# Side-chain changes in a minibinder against a KTSC domain-containing protein

The site on this KTSC domain-containing protein posed a problem of mixed chemistry. Aromatic rings lay among lysines, arginines and asparagines, so a binder had to cover nonpolar surface while accommodating positive charges and hydrogen-bonding groups. The starting design was a helical minibinder of 92 residues. Nothing here was measured: structures and outcomes alike were computed.

Target sequence: MERKSVKSSKVKSIGYDEDTCILEVEFNNSSIYHYHGVPLKLYNRLMNDSSKGRFMKNKIRYKYKNSCIKK

Starting binder sequence: SEEEARRLIREAARSLARLARYIRRREPGSPILRDLEEVLRFAREMVRKGTAREKSLELSFRLMDFVFRHRPKTKEEYYALYSVDEILDRLQ

The predicted pose of the binder on its target:
């Protein structure tokens, strides 16, 4: 899954797979998380939001099942 | 400023302490408590050592890891964790 670099104090890069609806987020501490069942529309909103970290907290972190792929 | 950051981290620590008391009442001896108390201890040490601004991002990641391992199951747990995240956002 390819990731796009972003400007954020917490998030380093974000990728999305439309076929699996998996959001992949690399954080600035080098951890990588997958979030499952994330709709394409929500991914698009995230990528257009000026505060990726706050968006992740408010819309993603607590609402979608996730897996830590790398710590 | 470091002094303002200390006040915010104290507020976060109070919220974490309240959450720990809530969980203890419902599930005494839970492994969730040990992990939560480690996050709380980290926050309290930040205040004591004057590293609130320096370590605020690390506290955010520790909180994120805690949420991953112990996803909130009640609105009380969710709100407490969310409010700590809100406090940490104000430092960033």
């Amino acid at each position: 899954m390819e990731r796009k670099s972003v400007k954020s104090s917490k998030v380093k890069s974000i990728g999305y797979d439309e076929d699996t609806c998996i959001l992949e987020v690399e954080f600035n501490n080098s951890s990588i998380y997958h979030y499952h069942g994330v709709p394409l529309k929500l991914y698009n909103r995230l990528m257009n939001d000026s505060s990726k970290g706050r968006f992740m907290k408010n819309k993603i972190r607590y609402k979608y099942k996730n897996s830590c792929i790398k710590k | 400023s470091e002094e303002e950051a200390r006040r915010l981290i104290r507020e976060a620590a109070r919220s974490l302490a309240r959450l720990a008391r809530y969980i203890r009442r419902r599930e005494p001896g839970s492994p969730i408590l040990r992990d939560l108390e480690e996050v709380l201890r980290f926050a309290r040490e930040m205040v004591r050592k004057g590293t609130a601004r320096e370590k605020s991002l690390e506290l955010s990641f520790r909180l994120m890891d805690f949420v991953f391992r112990h996803r909130p199951k009640t609105k009380e747990e969710y709100y407490a964790l969310y409010s700590v995240d809100e406090i940490l956002d104000r430092l960033q």

The binder engaged the site through its third and fourth helices and the loop between them. Helix 3 ran from target K10 and F27 toward target Y33 and N66, while helix 4 faced target K57, R61 and Y62. All mutations were in the binder, and each mutant was made from and compared with the baseline, the best design up to that point.

## 1. L81F

The modelled interaction got weaker with L81F. In helix 4, the leucine had rested against Y62, a loop residue of the target, whereas the phenylalanine mutant could not be placed reliably. A rigid, larger ring may have fitted this space poorly. The starting design remained the baseline.

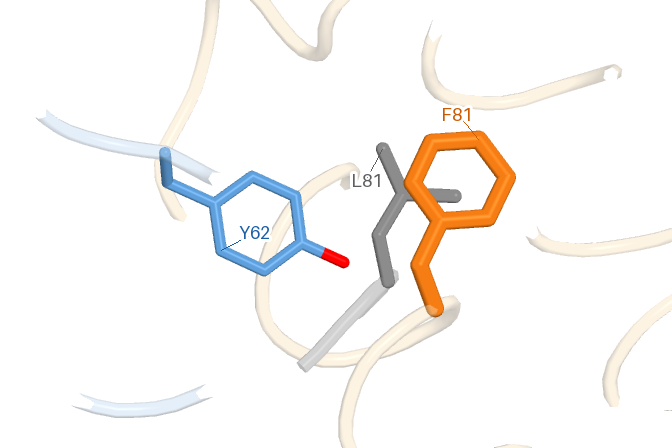
Binder mutation L81F beside target Y62, with the old side chain in gray, the new one in orange and target residues in blue. Dashes in these pictures mark polar contacts in a single prediction; a bond that most other predictions lack is treated as absent in the text.

## 2. L81R

L81R underperformed in silico and was not kept. It replaced the nonpolar contact partner of target Y62 with a long, charged side chain, and no dependable binding geometry emerged. Added positive charge near an already basic surface was one plausible cost.

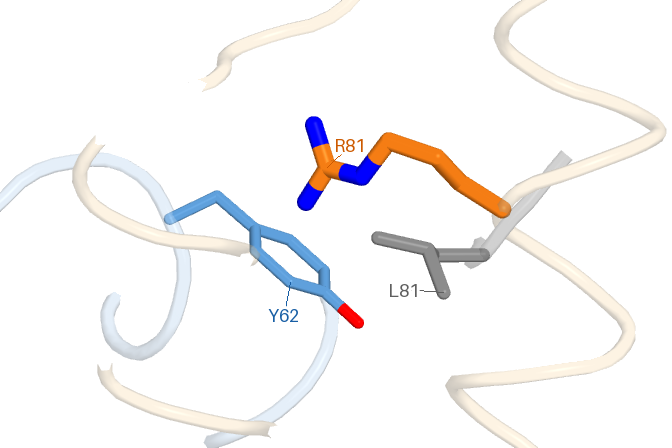
Binder mutation L81R, shown with target Y62.

## 3. L81Q

The predicted effect of L81Q was negative, and the position of the binder was uncertain. Glutamine is neutral and close to leucine in size, so neither charge nor bulk alone could account for all the results at this position. A compact hydrophobic side chain seemed to suit the spot beside target Y62, and L81 stayed.

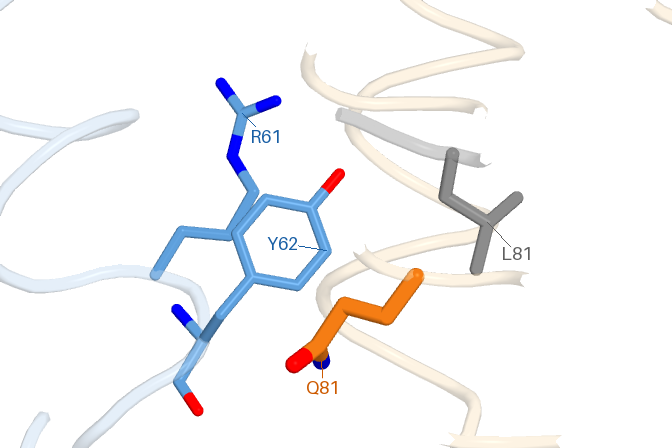
The L81Q mutant laid onto the baseline pose, with target R61 and Y62.

## 4. F68Q

With F68Q, the modelled interaction got much stronger. The phenylalanine in helix 3 had lain against target Y33, N66, S67 and C68. Glutamine kept contact with Y33 and N66, reached target Y35 and R61, and formed a hydrogen bond to Y35 and a backbone hydrogen bond with N66. Its amide can both donate and accept hydrogen bonds, which probably suited these polar groups better than a phenyl ring did.

Elsewhere, binder D65 gained a hydrogen bond to target Y33 and binder D89 a salt bridge to target R54, while binder M64 lost contact with Y33. This mutant became the baseline.

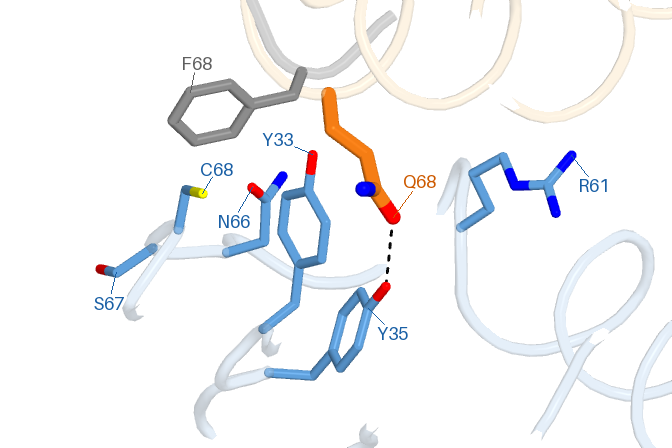
Binder mutation F68Q among target Y33, Y35, R61, N66, S67 and C68.

## 5. D65E

D65E outperformed the baseline in silico and was carried forward. The aspartate, in helix 3, had made a hydrogen bond to target Y33 and a salt bridge to target K71. Glutamate, longer by a methylene group, gave these up for a hydrogen bond to target N29. The extra reach may have allowed a more comfortable geometry, although the contacts alone did not explain why the exchange was favorable.

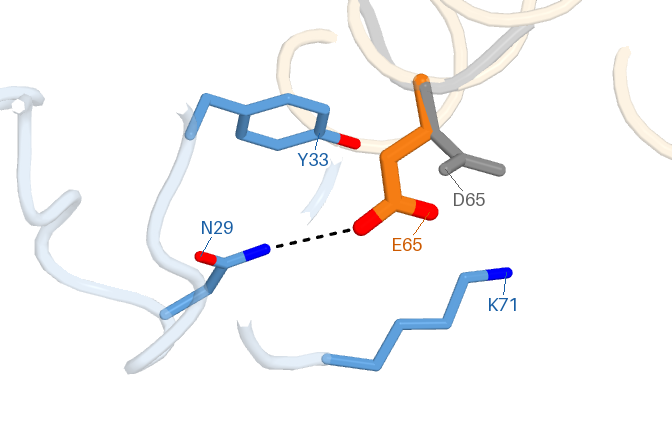
Binder mutation D65E with target N29, Y33 and K71.

## 6. E65Q

E65Q was expected to hurt binding. The hydrogen bond to target N29 disappeared, and the glutamine only grazed N29 and target Y33. Binder R71 gained a hydrogen bond to the backbone of target Y62, while binder D89 stopped resting against target K57. Since glutamine has almost the shape of glutamate, the result suggested that the carboxylate mattered, as a stronger acceptor or as a negative charge near a basic surface. E65 was retained.

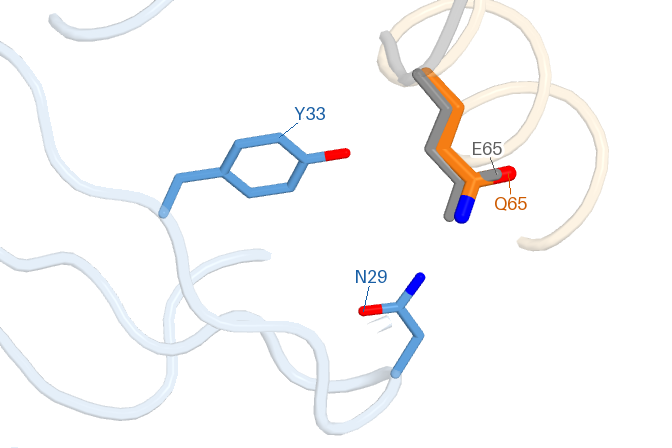
Binder mutation E65Q beside target N29 and Y33.

## 7. Y82I

Y82I weakened the modelled interaction and was discarded. From helix 4, the tyrosine had contacted target K57 and Y62 and formed a hydrogen bond to target N58. Isoleucine kept only the contact with Y62. It lacks both the reach of the ring and its hydroxyl, and either loss could have contributed.

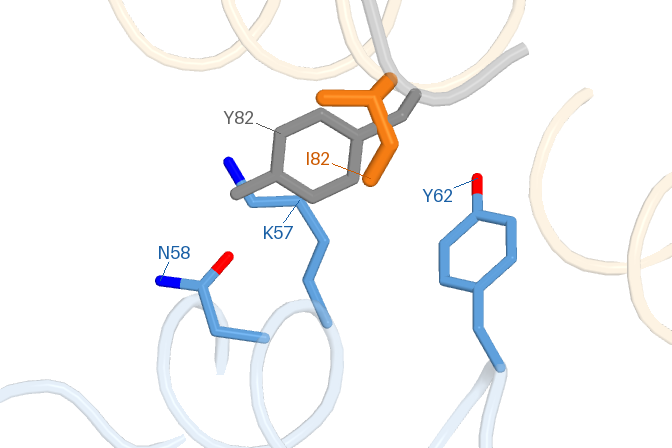
Binder mutation Y82I with target K57, N58 and Y62.

## 8. L57Y and P72L

Together, L57Y and P72L had a strongly negative predicted effect, leaving the baseline unchanged. Binder L57 in helix 3 had leaned on target K10, and binder P72 in the connecting loop on target Y62. The mutant had no trustworthy placement. Tyrosine might have crowded the lysine, or removing the proline might have loosened the loop, but neither mutation was tested alone.

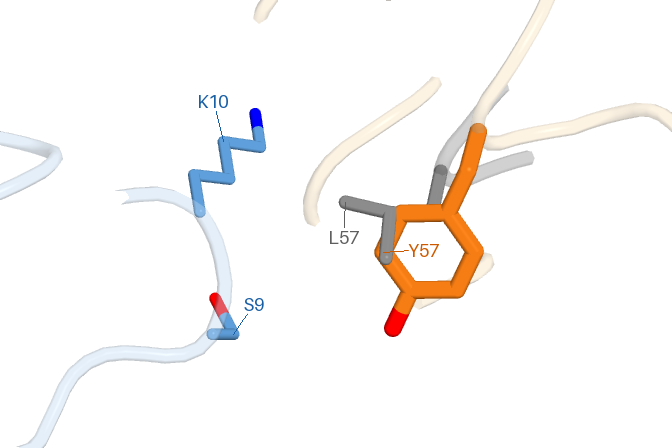
The L57Y mutation of the binder, shown with target S9 and K10.

## 9. V67I and D85E

The pair V67I and D85E was expected to help binding, and both entered the baseline. In helix 3, isoleucine touched target R61 and Y62 just as valine had, with a little more nonpolar surface. In helix 4, glutamate preserved the aspartate's contact with target K57, salt bridge to R61 and hydrogen bond to Y62, and also lay against Y62.

Binder Q68 gained a hydrogen bond to target R61, and binder Y82 a backbone hydrogen bond with target Y62, although binder D89 no longer rested on target K57. The longer side chains may have fitted more closely around R61 and Y62, but the gain could not be assigned to either one.

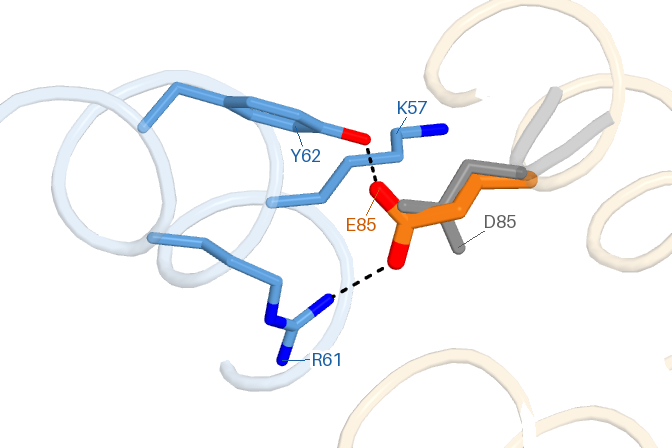
The D85E mutation of the binder, shown with target K57, R61 and Y62.

## 10. F61R

F61R underperformed by a wide margin in silico and was dropped. The phenylalanine in helix 3 had covered target K10, F27, N28 and N29, whereas the arginine mutant found no convincing arrangement on the target. The likely costs were the loss of a nonpolar ring against F27 and a new positive charge beside K10.

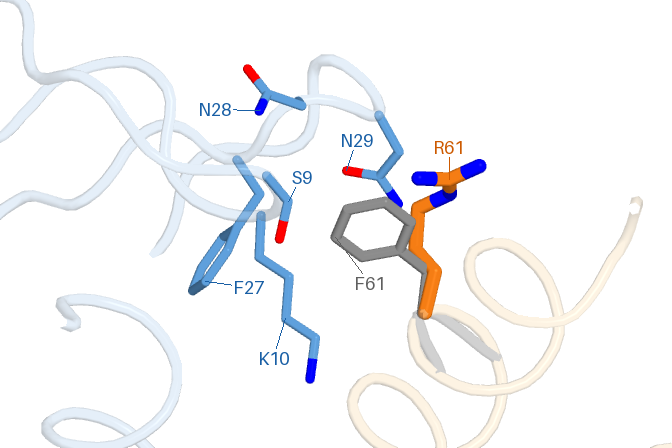
The F61R mutant superimposed on the baseline pose, with target S9, K10, F27, N28 and N29.

## 11. F61H

The modelled interaction also got much weaker with F61H, and the binding geometry was again unresolved. Histidine is aromatic and usually uncharged, but smaller and more polar than phenylalanine. Taken with the arginine result, this suggested that the patch formed by target F27 and the aliphatic part of target K10 called for a sizeable hydrophobic face. F61 stayed.

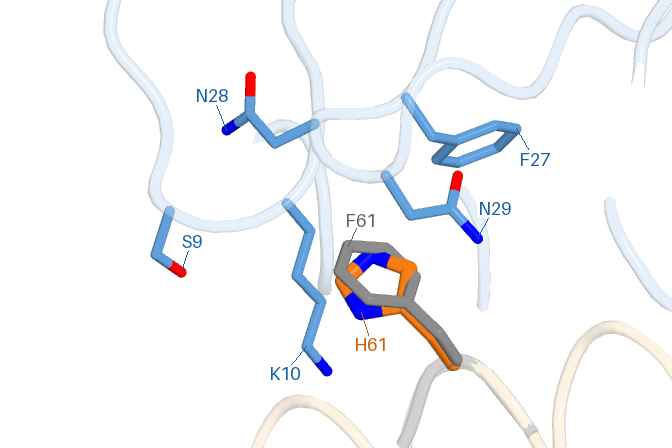
The F61H mutant laid onto the baseline pose, with target S9, K10, F27, N28 and N29.

## 12. E65D

The reversion E65D left the modelled interaction essentially unchanged. In this baseline, the glutamate made a salt bridge to target K71 as well as its hydrogen bond to target N29. Aspartate kept the salt bridge and bonded to target Y33 instead. The earlier advantage of glutamate therefore appeared to depend on the surrounding residues, with either acid serving here. The baseline kept E65.

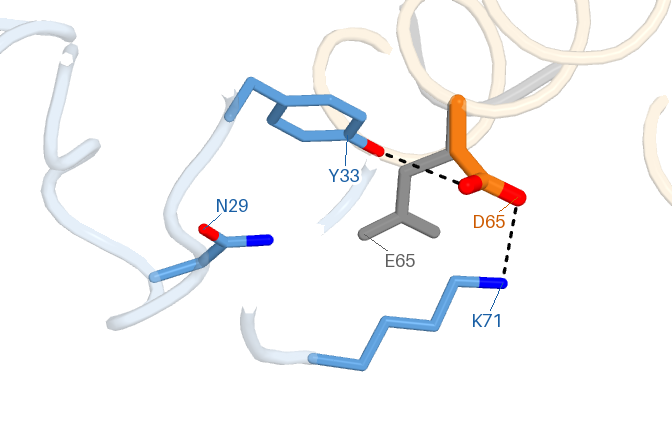
Binder mutation E65D with target N29, Y33 and K71.

## 13. I67E

The predicted effect of I67E was strongly negative. Where isoleucine had made nonpolar contact with target R61 and Y62, glutamate formed a salt bridge to R61 and a hydrogen bond to Y62, which it still touched. However, binder Q68 lost its hydrogen bond to R61, and binder Y82 lost both its packing and its backbone hydrogen bond with Y62. Binder R69 also came close to the like charge of target K71.

The new polar bonds probably failed to repay the cost of partly burying a carboxylate and disturbing its neighbors. I67 was retained.

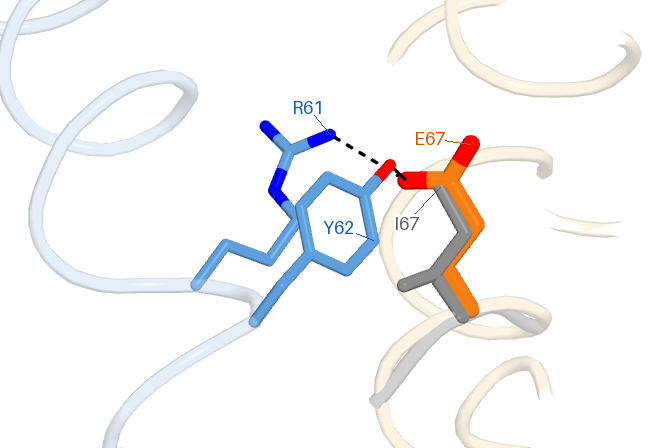
Binder mutation I67E beside target R61 and Y62.

## 14. R69D and E85A

Combining R69D with E85A was expected to hurt binding severely, and the mutant, which could not be positioned with confidence, was set aside. Binder R69 in helix 3 had made no persistent contact with the target. Binder E85 had touched target K57 and Y62, with a salt bridge to target R61 and a hydrogen bond to Y62. Alanine can form neither side-chain bond, making it the more obvious suspect, but an effect of R69D could not be excluded.

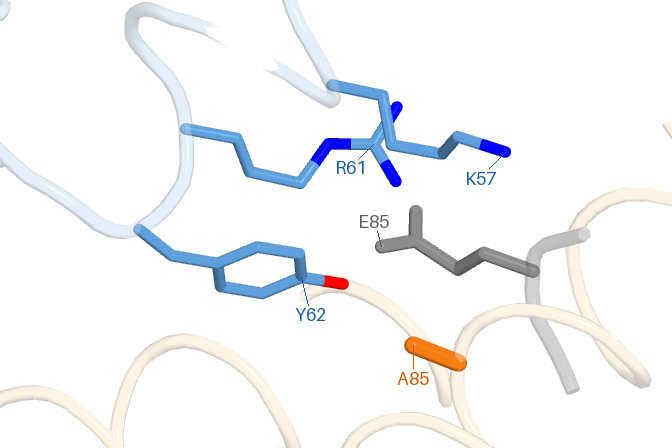
The E85A mutation of the binder, shown with target K57, R61 and Y62.

## 15. R71I

R71I performed about as well as the baseline in silico and was not adopted. The arginine, in the binder's connecting loop, had formed hydrogen bonds to the backbone of target R61, Y62 and Y64. Isoleucine merely brushed target R61 and N66. The contacts did not explain this tolerance, though exposed hydrogen bonds often contribute little because water can replace them.

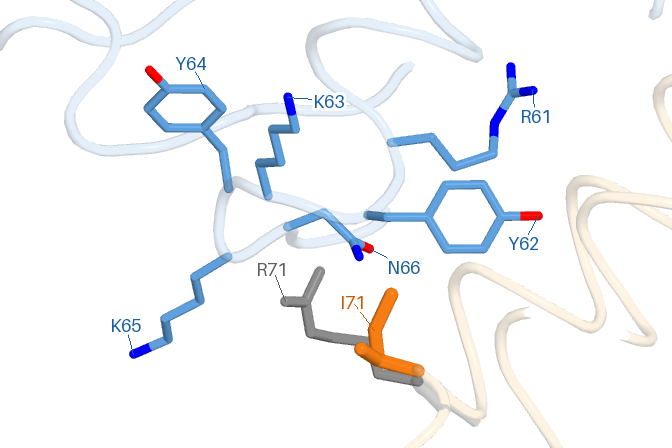
Binder mutation R71I alongside target R61, Y62, K63, Y64, K65 and N66.

## 16. M64F and L81I

M64F with L81I made the modelled interaction far weaker, and neither was kept. The flexible methionine in helix 3 had fitted against target F27 and R61, while binder L81 by then had only marginal contact with target Y62. No reliable complex was obtained. A rigid ring at 64 or a β-branched side chain at 81 could have upset the packing, including that within the binder, but their effects could not be separated.

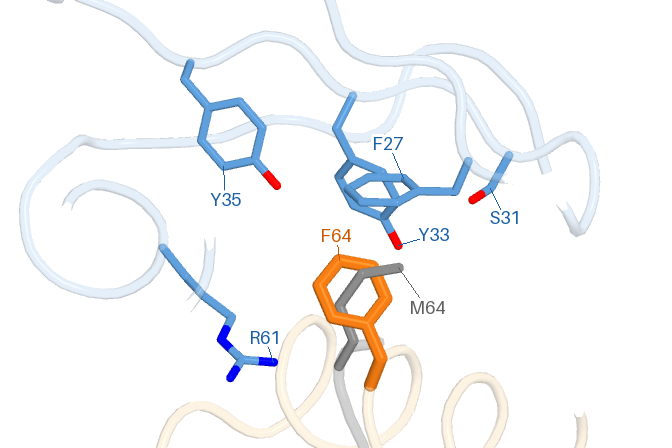
The M64F mutation of the binder, shown with target F27, S31, Y33, Y35 and R61.

## 17. Q68Y

Q68Y underperformed heavily in silico and was rejected. The tyrosine lay against target Y33, N66, S67 and C68, as the original phenylalanine had, and the glutamine's hydrogen bonds with target Y35, R61 and N66 vanished. Binder M64 regained contact with target Y33, but binder E65 lost its bond to target N29, and binder Y82 its packing and backbone bond with target Y62. A hydroxyl on a bulky ring apparently could not stand in for a slender, flexible amide.

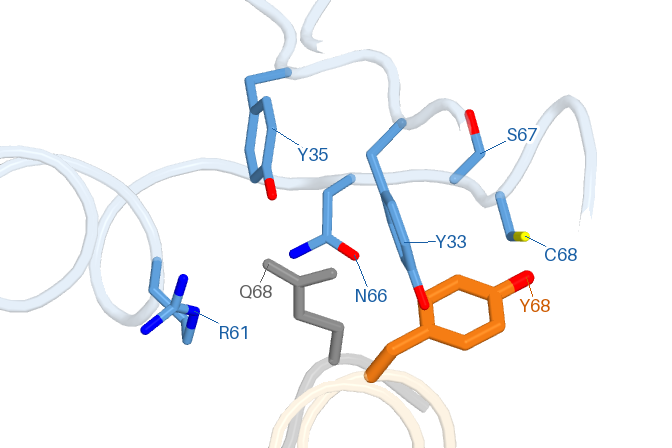
Binder mutation Q68Y among target Y33, Y35, R61, N66, S67 and C68.

## Final design and the preferences of the site

The best design overall was mutant 9, carrying D65E, V67I, F68Q and D85E. It far outperformed the starting design in silico, and its interface was predicted with confidence.

Final binder sequence: SEEEARRLIREAARSLARLARYIRRREPGSPILRDLEEVLRFAREMVRKGTAREKSLELSFRLMEFIQRHRPKTKEEYYALYSVEEILDRLQ

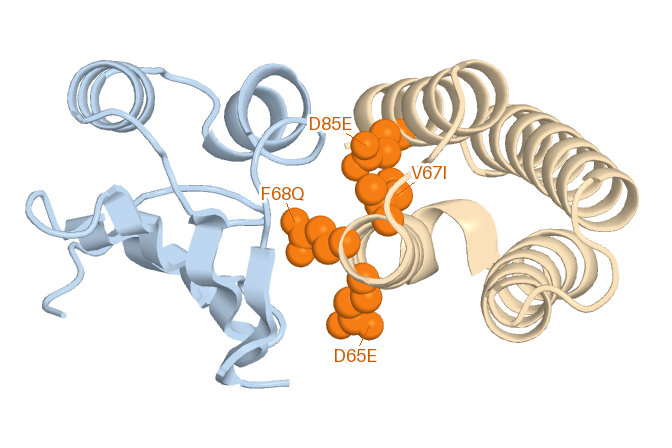
The whole final complex, with the target in pale blue, the binder in pale orange and side chains that differ from the start as orange spheres.

The predictions favored a hydrophobic framework with well-placed polar groups. The clearest gain came from glutamine at binder position 68, bonding with target Y35, R61 and N66. Other preferences on the binder were phenylalanine at 61 against target F27 and K10, an aliphatic residue at 67 against target R61 and Y62, leucine at 81, and tyrosine at 82 reaching target K57 and N58. An acid was favored at 65, while arginine at 71 appeared replaceable.

Support for binder E85, which bridged target R61 and Y62, and for L57, M64 and P72 came only from paired mutations. Binder Y78 against target Y62, and the acids E86 and D89 facing target lysines, also formed part of the interface but were never varied.

The predictions argued against aromatic rings at binder position 68, polar or charged replacements at 61 and 81, a larger ring at 81, a carboxylate at 67, a neutral amide at 65 and a shorter, nonpolar side chain at 82. Even on this basic surface, a new salt bridge was not expected to help when it came at the expense of nonpolar packing and neighboring hydrogen bonds.